Student: How does a nanobody grip a site where oily side chains lie among charges and exposed loop backbone? The target is an XRE family transcriptional regulator from Pseudomonadota.

Target sequence: MKNKRRSFGKILRQIRVQSGFTQEALGLESGIDRSYISLIERGESSPTLDTILQLCTALDISLSYLAAKYESEMQQE

Starting nanobody: QVQLVESGGGLVQPRGSLRLSCAASGFAVSEAPMSWYRQAPGKEREMVSTILSRNGRTNYSDSVKGRFTISRDNAKNTVYLHMNSLKPEDTAVYYCNARVGIDDPWGQGTQVTVSS

Tutor: It has to cover the oily parts while giving polar groups partners to replace the water they lose. Every structure and binding effect here is a computer's prediction, not a measurement. Mutations are all in the binder, and numbering runs sequentially along each chain, without an antibody scheme.

Student: The first step puts serine in place of Pro33 in CDR1 and lysine in place of Arg54 in CDR2. Both touch target Asp60, and the arginine also binds Glu29 and Thr57.

Tutor: Predicted binding is essentially unchanged. Ser33 hydrogen-bonds to Asp60, while Lys54 keeps Asp60 but loses Glu29 and Thr57. Gains and losses may cancel. The starting design remains the incumbent, our best so far.

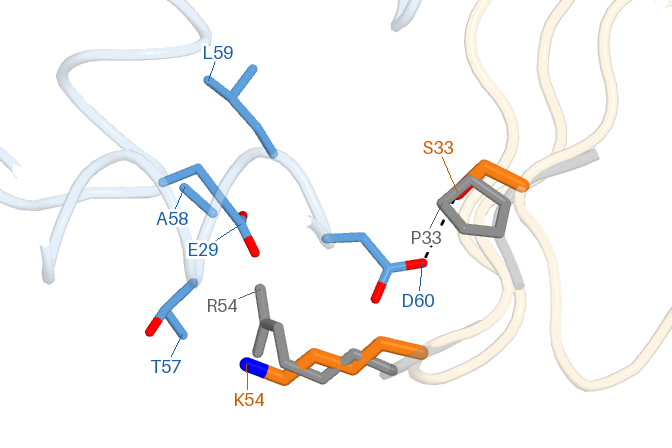
Serine 33 and lysine 54 near target Glu29, Thr57 and Asp60, with old side chains gray, new ones orange and target residues blue. In every panel, a dashed line is a polar contact in that particular model; only those that persist from model to model count as bonds in the text.

Student: What about phenylalanine in place of Leu52, which rests against target Phe21 and Asp60 from CDR2?

Tutor: Computed binding holds about level, so leucine stays. The ring additionally reaches Ser19 and Leu59, without evident benefit.

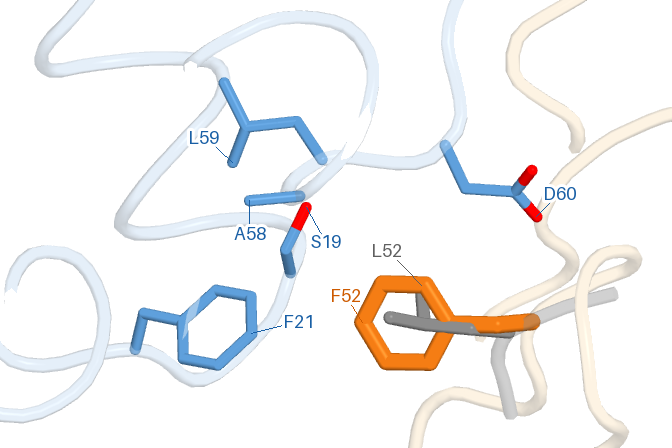
Phenylalanine in place of Leu52, beside target Ser19, Phe21, Leu59 and Asp60.

Student: And alanine in place of that same Leu52?

Tutor: It is expected to be a weaker binder, with no reliable placement on the target. A methyl group probably covers too little of Phe21.

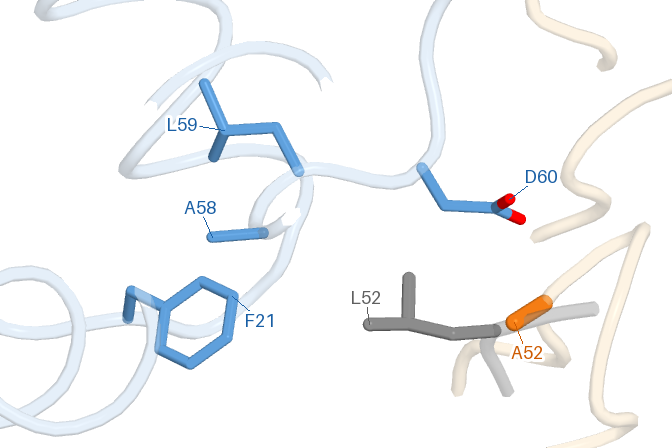
Alanine in place of Leu52, near target Phe21 and Asp60.

Student: In CDR3, Asp103 has no lasting target contact. What does leucine in its place do?

Tutor: Computed binding goes up, making this the incumbent. Leu103 only grazes target Tyr65, but binder Tyr37, Arg99 and Ile102 gain contact with Gln18, Ile61 and Ser64, respectively. Removing the charge may let the loop settle differently.

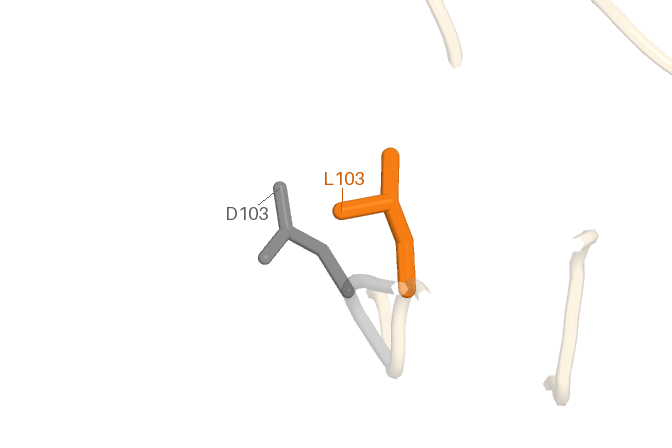
Leucine in place of Asp103, with no target residue close enough to draw.

Student: Next come asparagine in place of Ser35 in CDR1, which brushes target Gln18, and arginine in place of Asp104 in CDR3, which bonds to Tyr65 and Lys69.

Tutor: Predicted binding is sharply reduced, and no dependable complex emerges. Arginine would turn a salt bridge with Lys69 into repulsion, though asparagine's added bulk could also matter.

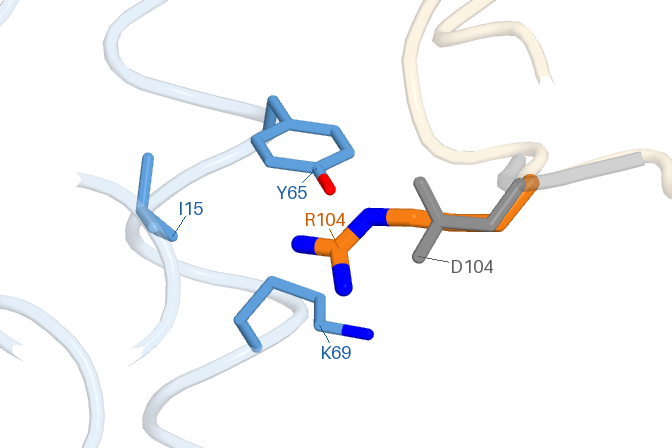
Arginine in place of Asp104, laid onto the earlier design's pose near target Tyr65 and Lys69.

Student: Suppose phenylalanine in place of Leu52 comes with tyrosine in place of Asn55, a CDR2 residue hydrogen-bonded to target Glu29?

Tutor: Computed binding hardly moves, and the incumbent stands. Phe52 broadens its contact again, but Tyr55 finds no steady partner and binder Arg54 loses its Glu29 salt bridge. Those two links seem dispensable here, or offset by the ring.

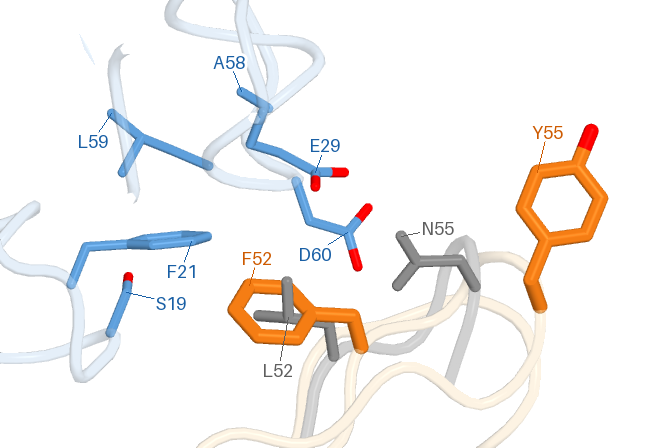
Phenylalanine 52 and tyrosine 55 near target Phe21, Glu29 and Asp60.

Student: How about lysine in place of Arg57 in CDR2 and threonine in place of Arg99 in CDR3? Arg57 meets target Phe21 and Glu29; Arg99 hydrogen-bonds to Ser19 and the Leu59 backbone and lies against Ile61 and Tyr65.

Tutor: The pair is predicted to destabilize the complex. Lys57 keeps only Phe21, and Thr99 only Tyr65. Arginine's reach and multiple hydrogen-bond donors are probably missed, at one position or both.

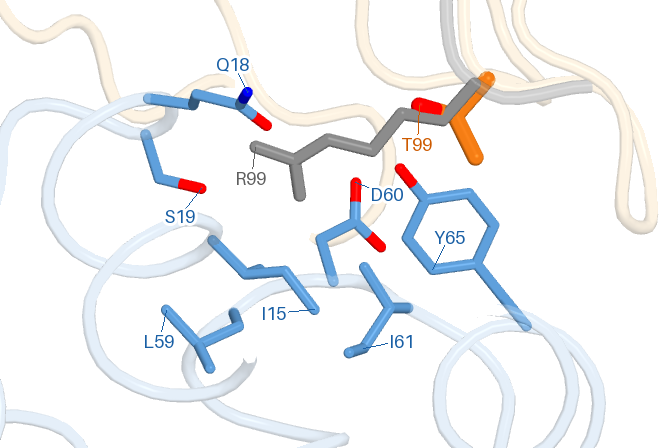
Threonine in place of Arg99, near target Ser19, Leu59, Ile61 and Tyr65.

Student: Now take isoleucine in place of Leu52, over target Phe21, and glutamate in place of Ser53, whose backbone and hydroxyl both bond to Asp60.

Tutor: Computed binding goes down steeply, leaving no trustworthy arrangement. Glutamate beside Asp60 suggests charge repulsion, but isoleucine's branching may contribute.

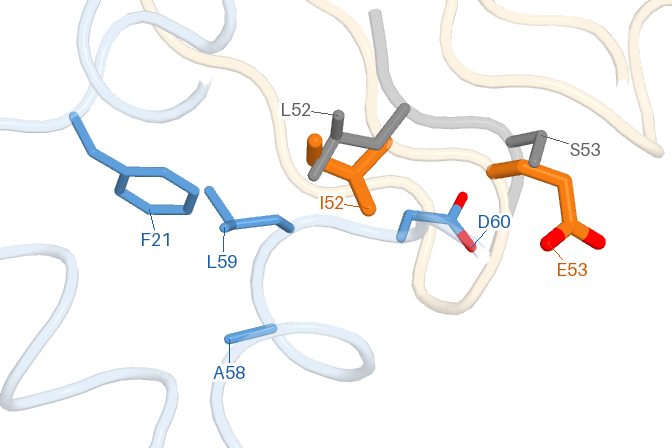
Isoleucine 52 and glutamate 53 near target Phe21 and Asp60.

Student: And lysine in place of Leu52, by itself?

Tutor: This is expected to be a far weaker binder, without a credible docking position. Despite nearby acids, burying a charge against target Phe21 is probably costly.

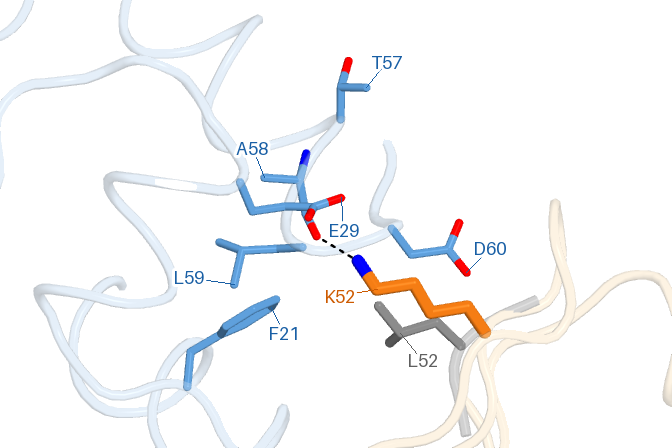
Lysine in place of Leu52, near target Phe21, Glu29 and Asp60.

Student: What if alanine in place of Pro33, which leans on target Asp60, accompanies phenylalanine in place of Leu52?

Tutor: Predicted binding is improved, and both mutations enter the incumbent. Ala33 still touches Asp60 and Phe52 spans Ser19, Phe21, Leu59 and Asp60, although binder Thr50 and Arg54 lose hydrogen bonds involving backbone. Phenylalanine alone was neutral earlier, so alanine may help it fit or help independently.

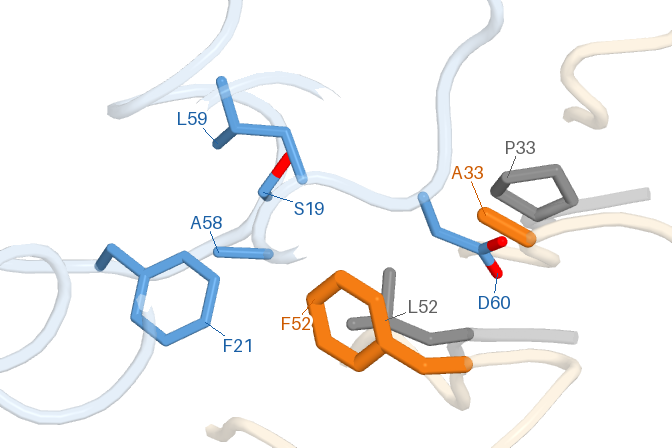
Alanine 33 and phenylalanine 52 near target Ser19, Phe21, Leu59 and Asp60.

Student: Then threonine in place of Ala33, against that same Asp60?

Tutor: It is predicted to destabilize the complex greatly. Yet Thr33 hydrogen-bonds to Asp60, and binder Thr50 and Arg54 regain bonds to the target backbone. The contacts don't explain the loss; a branched side chain may fit poorly.

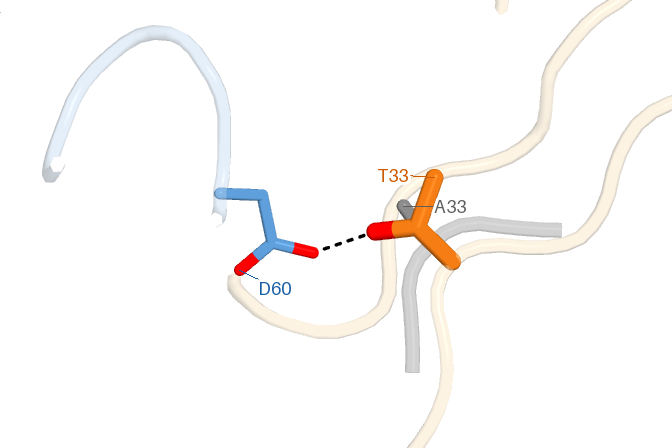
Threonine in place of Ala33, beside target Asp60.

Student: What does tryptophan in place of Phe52 do on the target patch around Phe21 and Leu59?

Tutor: Computed binding goes down a long way, and the binder's placement becomes uncertain. The double ring is probably too large.

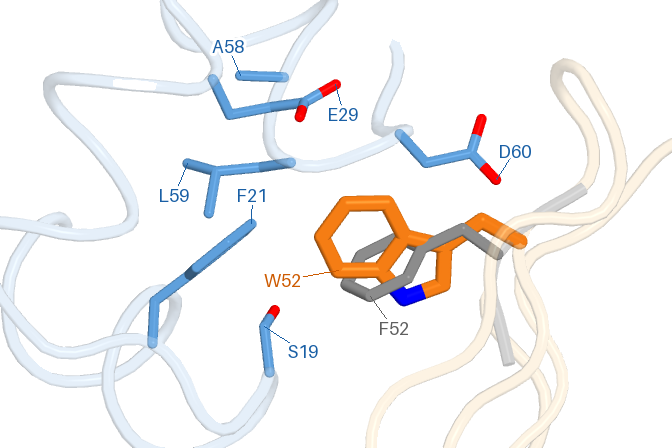
Tryptophan in place of Phe52, near target Ser19, Phe21 and Leu59.

Student: Consider valine in place of Ala33 and threonine in place of Ser53, both at target Asp60.

Tutor: Predicted binding is reduced. Both still touch Asp60, and Thr53 preserves the hydrogen bonds, but binder Phe52 loses Leu59. The extra bulk at either position may displace the ring.

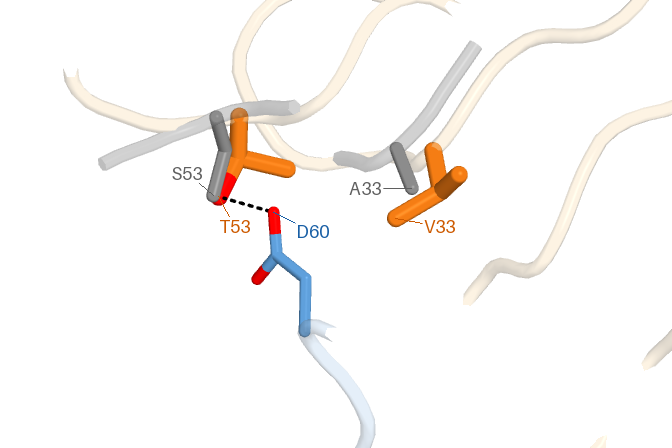
Valine 33 and threonine 53 beside target Asp60.

Student: This step has arginine in place of Phe52 and phenylalanine in place of Asn59. That CDR2 asparagine bonds to the target's Ser19 backbone and touches Gly20 and Phe21.

Tutor: The result is expected to be a much weaker binder. Arg52 bonds to the Thr57 and Ala58 backbones but leaves Phe21, as does binder Arg57. Phe59 touches Phe21 without the Ser19 bond. Lost oily packing and the lost hydrogen bond are both plausible causes.

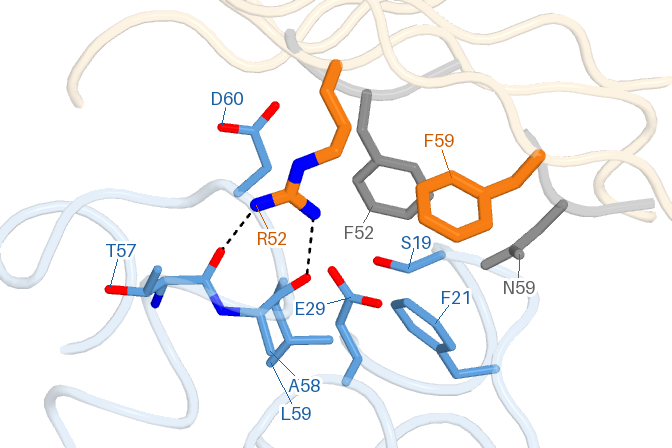
Arginine 52 and phenylalanine 59 near target Ser19, Phe21, Thr57 and Ala58.

Student: What about asparagine in place of Ser53, with its double hold on target Asp60?

Tutor: Computed binding goes down. Only the backbone bond to Asp60 survives, suggesting the longer amide cannot stand in for the hydroxyl.

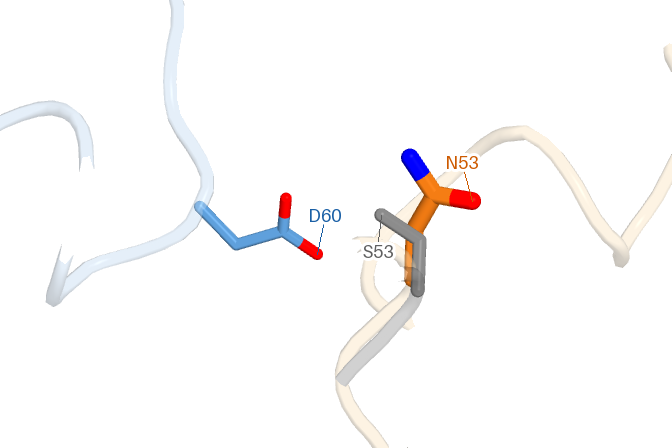
Asparagine in place of Ser53, beside target Asp60.

Student: And glycine in place of Ser53?

Tutor: Here too, predicted binding is reduced. The side-chain bond disappears and binder Ala33 loses Asp60, despite new bonds from Thr50 and Arg54. With no added bulk to blame, the hydroxyl looks valuable.

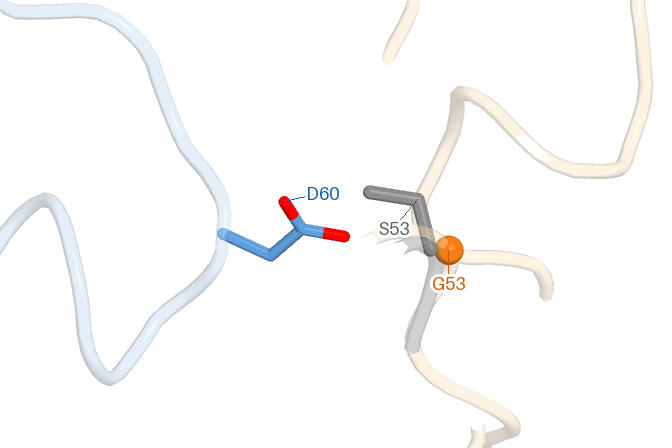
Glycine in place of Ser53, beside target Asp60.

Student: How do glycine in place of Ala32 and glycine in place of Arg99 fare? The CDR1 alanine skims target Asp60; the arginine links Ser19, Leu59, Ile61 and Tyr65.

Tutor: They are predicted to destabilize the complex severely, with no convincing binding geometry. Losing arginine's network is the likelier cause, though either glycine could loosen its loop.

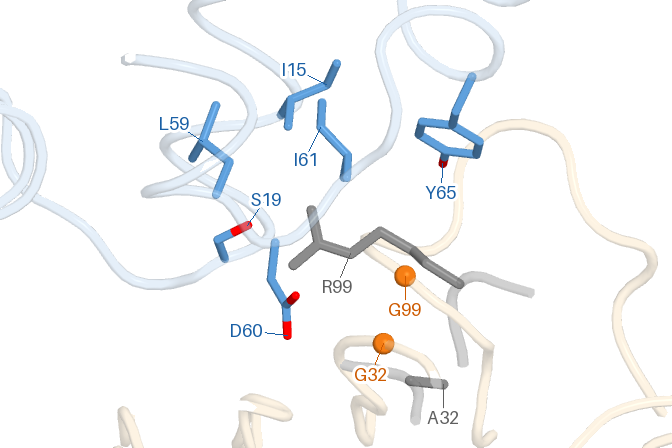
Glycines at 32 and 99 near target Ser19, Asp60, Ile61 and Tyr65.

Student: What about glycine in place of Ser35, with its faint touch on target Gln18?

Tutor: Computed binding goes up, and the mutation is kept. Gly35 makes no steady contact, but binder Thr50 gains a hydrogen bond to the Ser19 backbone. Removing the side chain may let the surfaces settle closer.

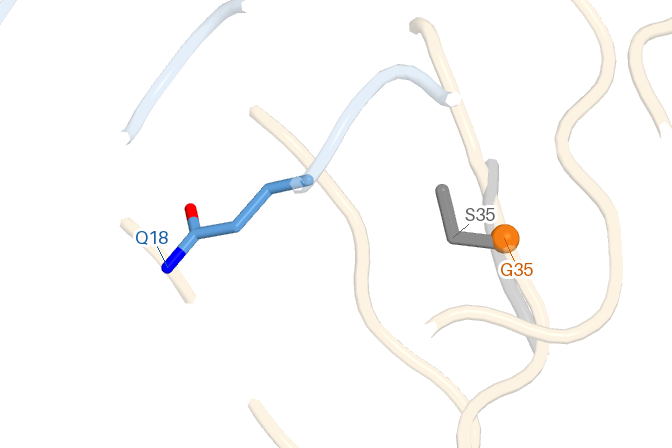
Glycine in place of Ser35, near target Gln18.

Student: Which design comes out best overall?

Tutor: This incumbent, carrying Ala33, Gly35, Phe52 and Leu103. It is expected to be a much stronger binder than the start, though its modelled interface is only moderately certain.

Final sequence: QVQLVESGGGLVQPRGSLRLSCAASGFAVSEAAMGWYRQAPGKEREMVSTIFSRNGRTNYSDSVKGRFTISRDNAKNTVYLHMNSLKPEDTAVYYCNARVGILDPWGQGTQVTVSS

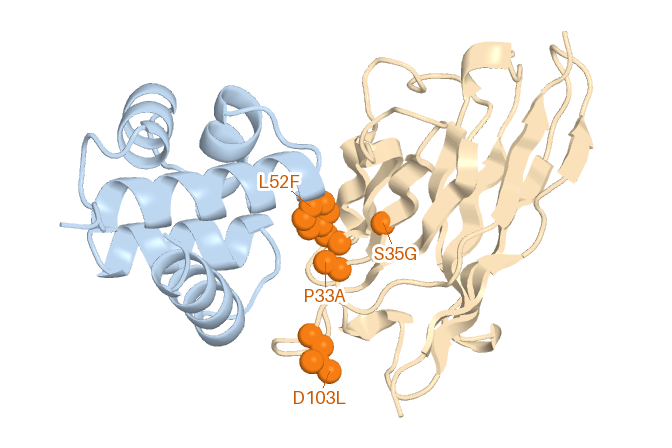
The whole final complex, target pale blue and binder pale orange, with side chains that differ from the start as orange spheres.

Student: So what does this target want from a binder?

Tutor: The predictions favor a medium-sized hydrophobic side chain at binder position 52, with phenylalanine covering target Phe21 and Leu59, and serine at 53 holding Asp60. They favor small residues at 33 and 35, and leucine over aspartate at 103.

Around that core, binder Arg54, Asn55 and Arg57 meet Glu29; Tyr37, Thr50 and Asn59 bond to the Gln18 and Ser19 backbone; Arg99 bridges Ser19, Leu59 and Tyr65; and Asp104 pairs with Lys69. Support for keeping Arg57, Asn59, Arg99 and Asp104 comes only from paired mutations.

The predictions disfavor alanine, tryptophan or positive charge at 52, branching at 33, and losing the hydroxyl at 53. Like charges facing Asp60 or Lys69 also look risky, and extra hydrogen bonds alone do not ensure better predicted binding.